Side-chain changes in a nanobody directed at a JAB domain protein

The target was a JAB domain-containing protein from the Sulfolobaceae, possibly one domain of a longer chain, and the binder was a nanobody. All structures and binding outcomes here were predicted by computation, with no affinity measurements behind them. Residues are numbered sequentially along each chain, not by an antibody convention.

Target: MKKEKIGLLLNDNSIVFLDNISNKENSFEIDAKIFYKYLPKLKAIIHTHNESCEPSIIDEVNMIYWNVPWIITSKKCIKAYTISSFRVFEIDINSLISKELKDLLMKLL

Starting design: QVQLQESGGGLVQAGGSLRLSCAASGSTVSTSYMTWYRQAPGKQREWVATMYSDGYLRYASSVEGRFTLSRDNAKNTVYLQMNSLKPEDTAVYYCNLIKPLADYWGQGTQVTVSS

The nanobody lay across a helical face of the target and a neighboring loop. Binder Tyr33, Trp47, Thr50, Tyr52, Ile98 and Pro100 covered target Ile57, Ile58, Val61, Ile64, Tyr65 and Trp66, while binder Arg58 formed a salt bridge with target Glu60. In CDR3, Leu101, Ala102 and Asp103 ran alongside target Phe28, Glu29 and Ile30, joined to them by backbone hydrogen bonds. Each round changed the template, meaning the best design up to that point, and was compared with it.

Round 1. The modeled complex suggested that Y33K, in CDR1, greatly loosened binding relative to the template. Binder Tyr33 had rested against target Val61 and Tyr65, whereas the lysine variant could not be placed reliably on the target. A charged amine was probably a poor partner for these largely nonpolar side chains, since burying a charge costs it its water.

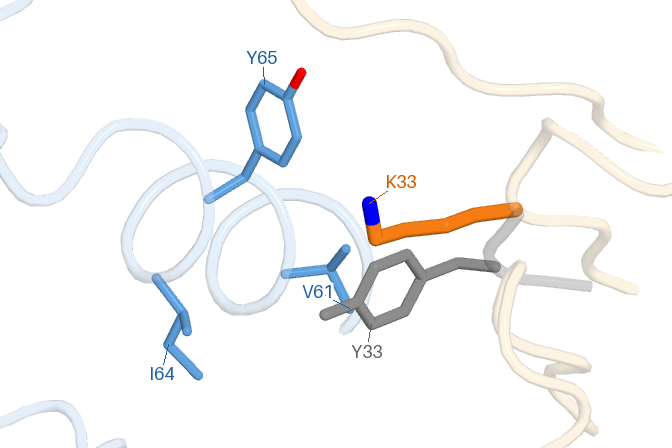
Y33K near target Val61, Ile64 and Tyr65, with the old side chain in gray, the new one in orange and target residues in blue. Each close-up shows one of several predicted models, with close polar atoms joined by dashes; the text follows the consensus of the predictions, so the two can differ.

Round 2. The T50W and Y52K mutant, changed twice in CDR2, was expected to bind less avidly than the template. Binder Trp50 touched target Ile57, as the threonine had, so its extra bulk reached no new partner. Binder Lys52 gave up the tyrosine's contact with target Ile64 and lay against Phe86 instead. Either change could have caused the decline.

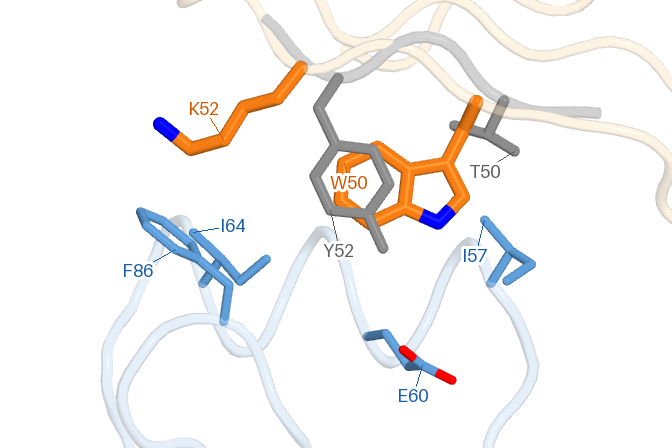
T50W and Y52K with target Ile57, Glu60, Ile64 and Phe86.

Round 3. The binder bearing R58K in CDR2 and A102G in CDR3 fell far short of the template in the predictions. Binder Arg58 had paired with target Glu60, and binder Ala102 had touched target Glu29, but the mutant had no dependable bound position. Lysine preserves the charge, while glycine removes a methyl group and frees the backbone. This round could not separate their effects.

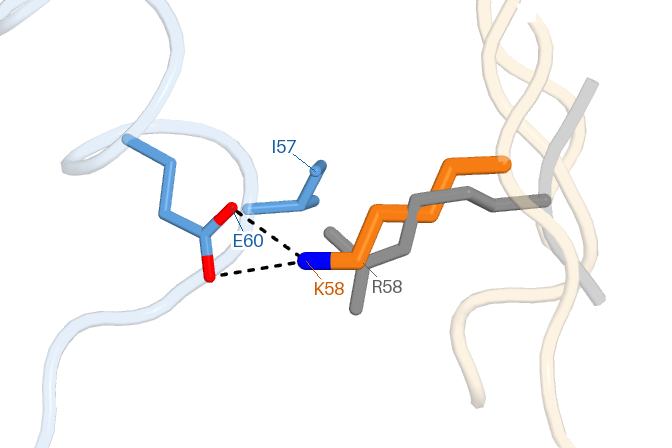
R58K with target Ile57 and Glu60.

Round 4. With Y33S in CDR1 and D54S in CDR2, the binder's predicted hold tightened, and this design became the template. Binder Ser33 kept contact with target Val61 and made a backbone hydrogen bond to Tyr65, while binder Tyr52 now reached Val61 too. Ser54 grazed target Phe86, where the aspartate had lacked a steady partner. Removing a bulky ring may have let the binder settle differently, or removing a negative charge may have helped.

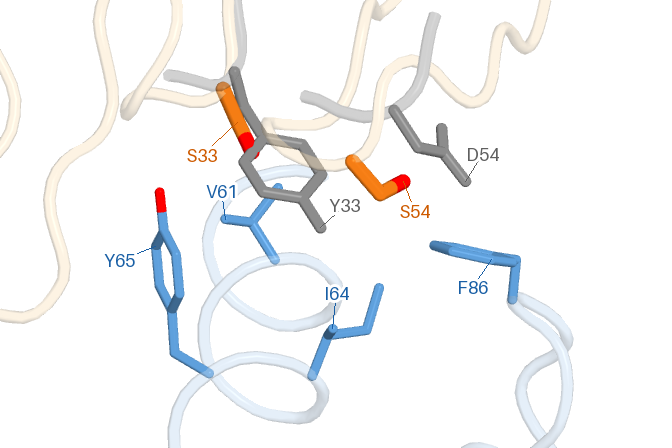
Y33S and D54S with target Val61, Ile64, Tyr65 and Phe86.

Round 5. Modeling indicated that Y56E in CDR2, together with A102S in CDR3, loosened binding sharply. Binder Tyr56 had leaned on target Phe86 and binder Ala102 on target Glu29; afterward, no convincing complex emerged. Glutamate is an unlikely replacement in an aromatic contact, and serine added polarity to a closely held stretch of CDR3, so both were plausible causes.

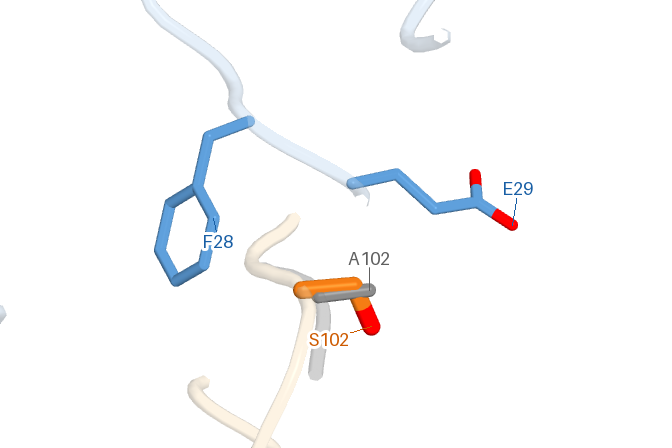
A102S with target Phe28 and Glu29.

Round 6. The T31S mutant was expected to bind about as well as the template, which was retained. Both threonine and serine at this CDR1 position only brushed target Tyr65. The lost methyl group apparently did little at the edge of the interface.

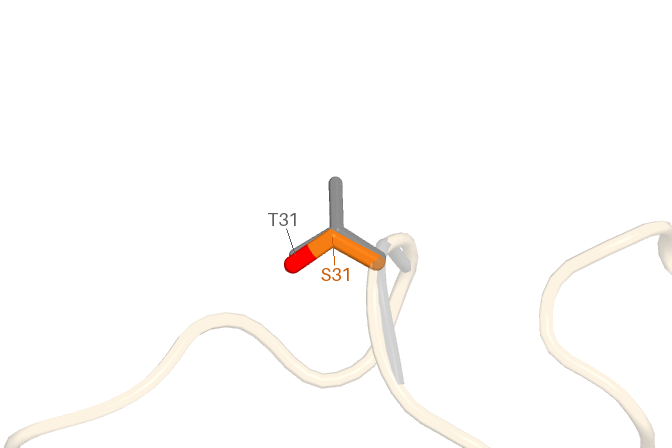
T31S, with no target residue close enough to be drawn.

Round 7. The binder bearing S54E, A102S and D103E badly underperformed the template in modeling, and its placement became uncertain. Binder Ser54 had been only marginally involved, but Ala102 had met target Glu29, and Asp103 had held the backbone of target Phe28 through both its own backbone and its side chain. Glutamate's extra carbon may have spoiled that geometry, although the other two changes could also have been responsible.

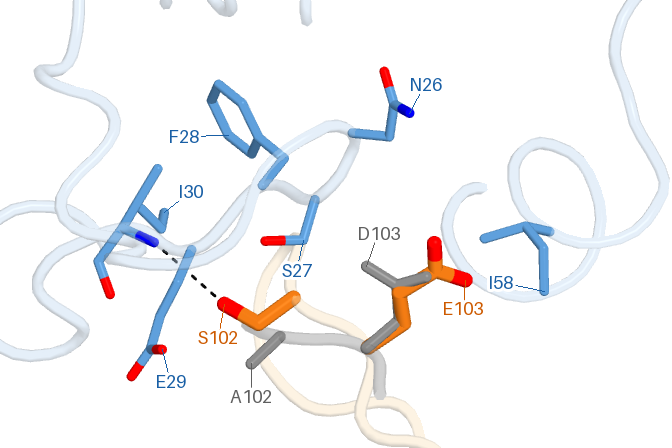
D103E and A102S beside target residues Asn26 to Ile30 and Ile58.

Round 8. With S32N in CDR1 and Y52R in CDR2, the predicted hold loosened greatly, leaving no trustworthy binding arrangement. Binder Ser32 had scarcely reached target Tyr65, whereas binder Tyr52 had fitted against target Val61, Ile64 and Phe86. Placing a charge among three hydrophobic residues seemed the likelier cause, in keeping with round 2, though neither round isolated it.

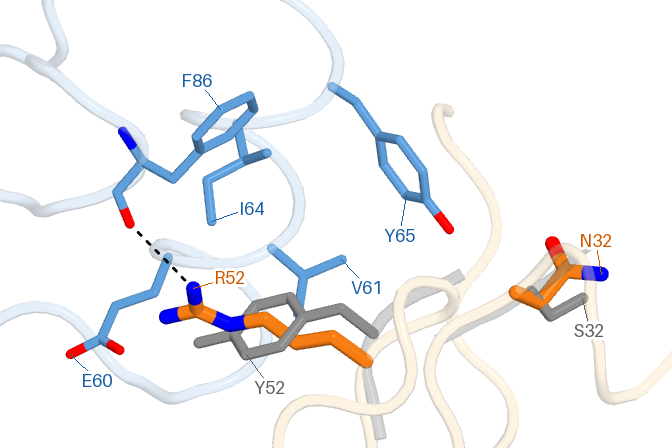
Y52R and S32N with target Glu60, Val61, Ile64, Tyr65 and Phe86.

Round 9. The calculations suggested that I98V and A102G, both in CDR3, weakened binding severely. Binder Ile98 had nestled against target Ile58 and Val61 and made a backbone hydrogen bond to Tyr65, while Ala102 had adjoined target Glu29. The mutant could not be positioned with confidence. Each change removed just one carbon, which hinted that this loop depended on a close fit or on restricted flexibility.

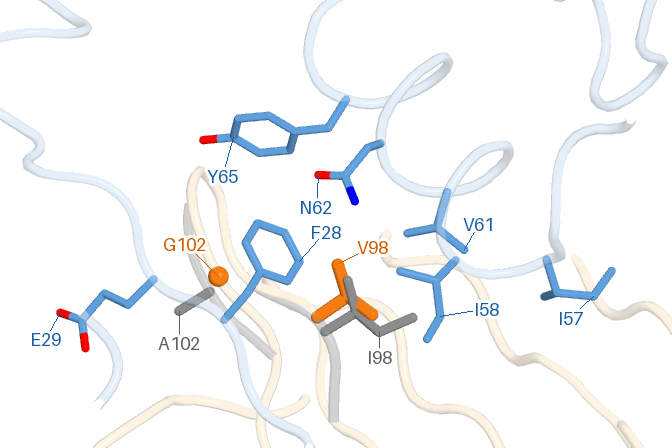
I98V and A102G with target Phe28, Glu29, Ile58, Val61 and Tyr65.

Round 10. The R58K mutant was expected to bind more avidly than the template, and it replaced it. Binder Lys58 formed a salt bridge with target Glu60, just as arginine had, so the contacts did not explain the gain. The result pointed to A102G as the likely liability in round 3, although the template had changed in between.

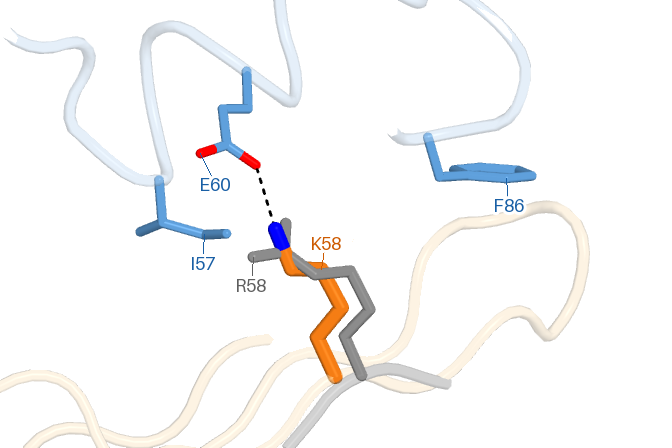
R58K with target Ile57, Glu60 and Phe86.

Round 11. The binder bearing S54V, A102L and D103I was predicted to perform far worse than the template, and no reliable complex was obtained. Binder Ser54 had only skimmed target Phe86, but Ala102 and Asp103 had lined the target loop from Ser27 to Glu29. Isoleucine cannot make the aspartate's side-chain hydrogen bond, and leucine may have been too large beside Glu29. Added hydrophobicity was no guarantee of a better fit.

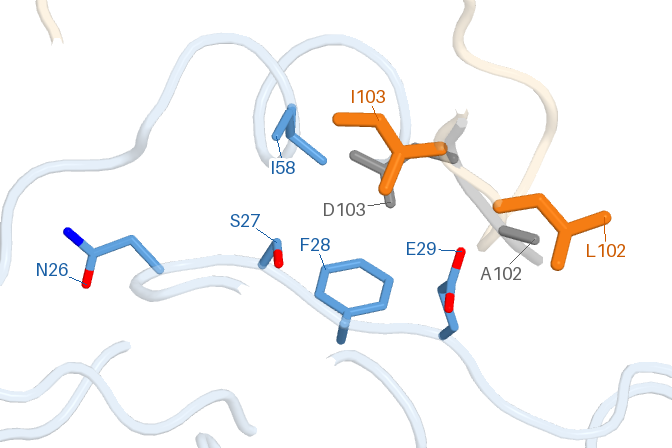
D103I and A102L beside target residues Asn26 to Glu29 and Ile58.

Round 12. With S33V, T50L and K99V, one in each CDR, the modeled hold tightened, giving a new template. Binder Val33 lay against both target Val61 and Tyr65, exchanging the backbone hydrogen bond seen with serine for nonpolar contact. Leu50 only lightly touched target Ile57 and Val61, as Val99 did Phe28 and Tyr65. Binder Pro100 lost a backbone hydrogen bond to target Trp66, and binder Asp103 lost contact with target Ser27. A less polar surface over the helix may have outweighed these losses, but no single change could be credited.

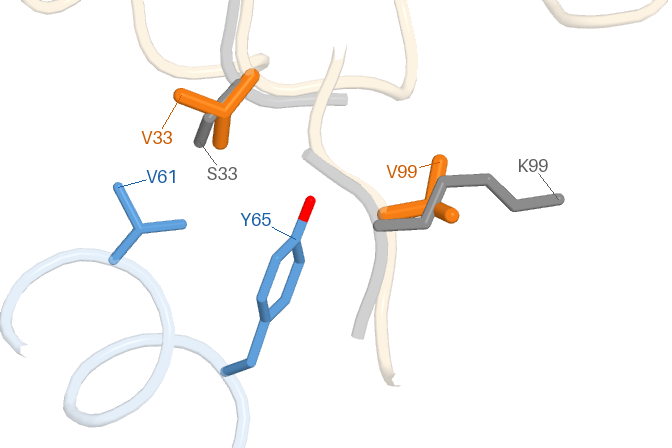
S33V and K99V with target Val61 and Tyr65.

Round 13. Modeling suggested that Y52K, P100E and D103N together loosened binding greatly, and the binder's position could no longer be established. Two changes put charges at hydrophobic contacts: binder Tyr52 had faced target Val61, Ile64 and Phe86, and binder Pro100 had faced target Tyr65 and Trp66. The third neutralized the side chain that had bonded to the backbone of target Phe28. Any of them might have sufficed.

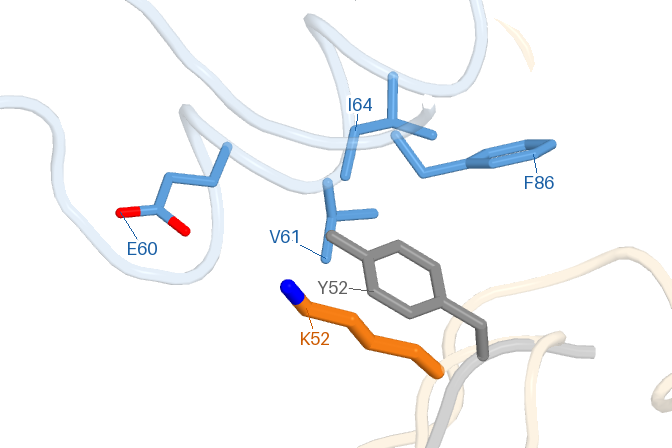
Y52K with target Glu60, Val61, Ile64 and Phe86.

Round 14. The Y56A and L101G mutant was expected to bind far less avidly than the template, and it found no credible seat on the target. Binder Leu101 had been tucked among target Ile30, Ala32, Phe35, Tyr36 and Trp66, its backbone bonded to that of Ile30. Glycine offered nothing to fill this pocket, while alanine at binder position 56 removed the ring that had met target Phe86. Both losses probably mattered.

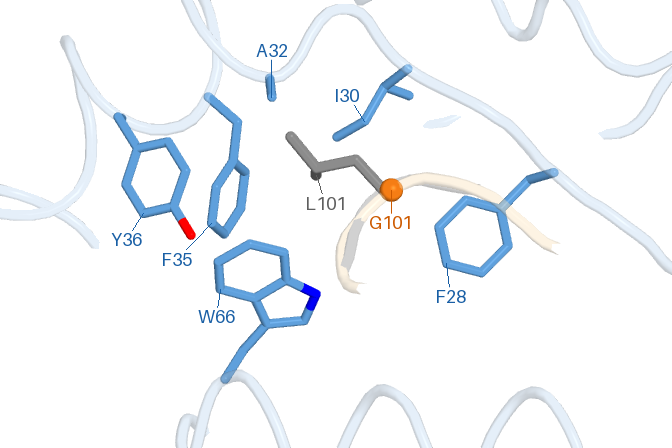
L101G with target Phe28, Ile30, Ala32, Phe35, Tyr36 and Trp66.

Round 15. The binder bearing V33Y, A102S and D103Q trailed the template by a wide predicted margin. Binder Tyr33 added a contact with target Ile64, but Ser102 hardly reached target Glu29, and Gln103 left target Phe28 for Ile58. Binder Leu101 and Trp105 lost their hydrogen bonds to target Ile30 and Asn26. Binder Tyr52 left target Val61 and bonded to Glu60, and binder Lys58 bonded to the backbone of target Phe86. These new bonds apparently could not compensate for CDR3 peeling away from the target loop.

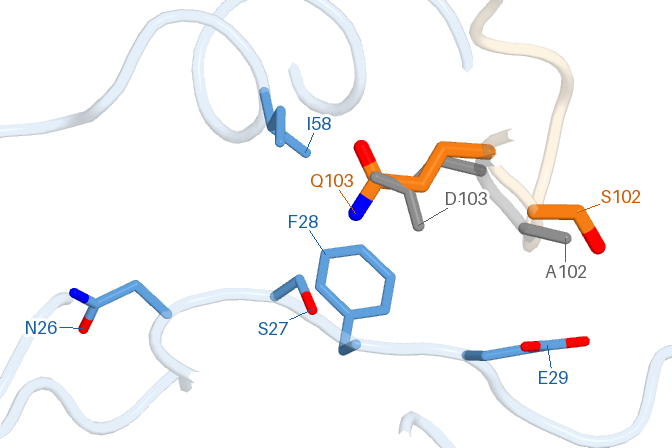
D103Q and A102S beside target residues Asn26 to Glu29 and Ile58.

Round 16. With S32T, Y52T and D103F, the computed hold loosened greatly. Binder Thr32 remained peripheral, while Thr52 lost target Val61 and Ile64 and only grazed Phe86. Binder Phe103 touched target Ser27, Phe28 and Ile58 and kept the backbone pairing with Phe28, but lacked the side-chain hydrogen bond. New contacts from binder Val2 to target Lys24 and from binder Trp105 to target Asn26 seemingly did not offset these losses.

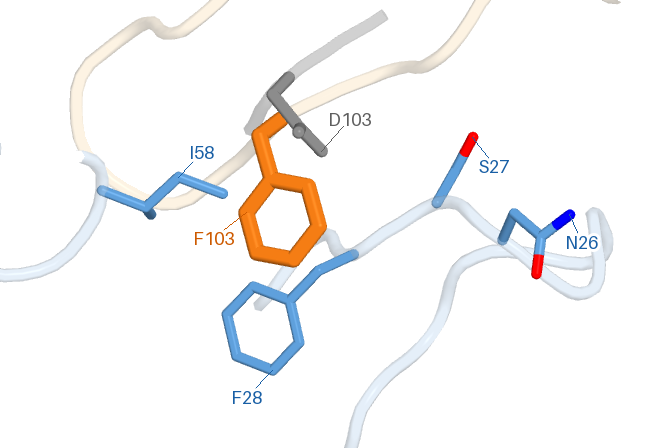
D103F with target Asn26, Ser27, Phe28 and Ile58.

The best design was the template from round 12, which differed from the start by Y33V, T50L, D54S, R58K and K99V. It was predicted to bind far better than the starting design, with a confidently modeled interface.

Final design: QVQLQESGGGLVQAGGSLRLSCAASGSTVSTSVMTWYRQAPGKQREWVALMYSSGYLKYASSVEGRFTLSRDNAKNTVYLQMNSLKPEDTAVYYCNLIVPLADYWGQGTQVTVSS

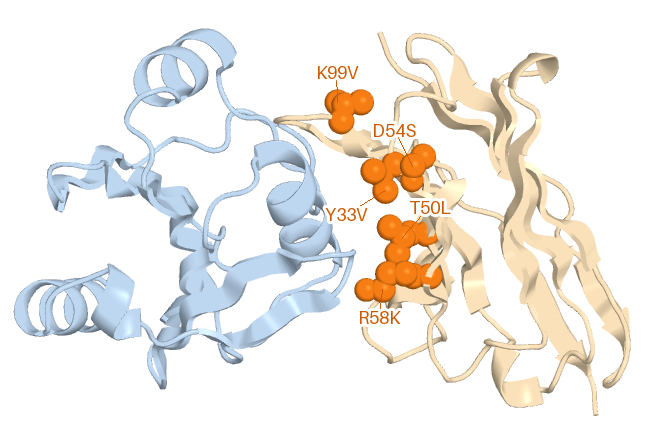
The final complex, with the target in pale blue, the binder in pale orange and side chains that differ from the start as orange spheres.

Over the target's helical face, the predictions favored a largely hydrophobic binder surface: Trp47 at target Ile57, Ile98 at Ile58 and Val61, Pro100 at Tyr65 and Trp66, and the rings of Tyr52 and Tyr56 toward Phe86. The improved designs had a small, uncharged residue at binder position 33, ultimately valine. At binder position 58, lysine was preferred to arginine opposite target Glu60, the only gain traced to a single change.

Along the target loop, the predictions favored Leu101 in its hydrophobic pocket, Ala102 beside target Glu29, and Asp103 bonded to the backbone of target Phe28, with binder Trp105 bonded to target Asn26. Every design altered at 101, 102 or 103 fared far worse, though each carried other changes too. The modeling therefore argued against disturbing this stretch of CDR3, shrinking the main hydrophobic side chains, or introducing charges at binder positions 33, 52, 56 and 100.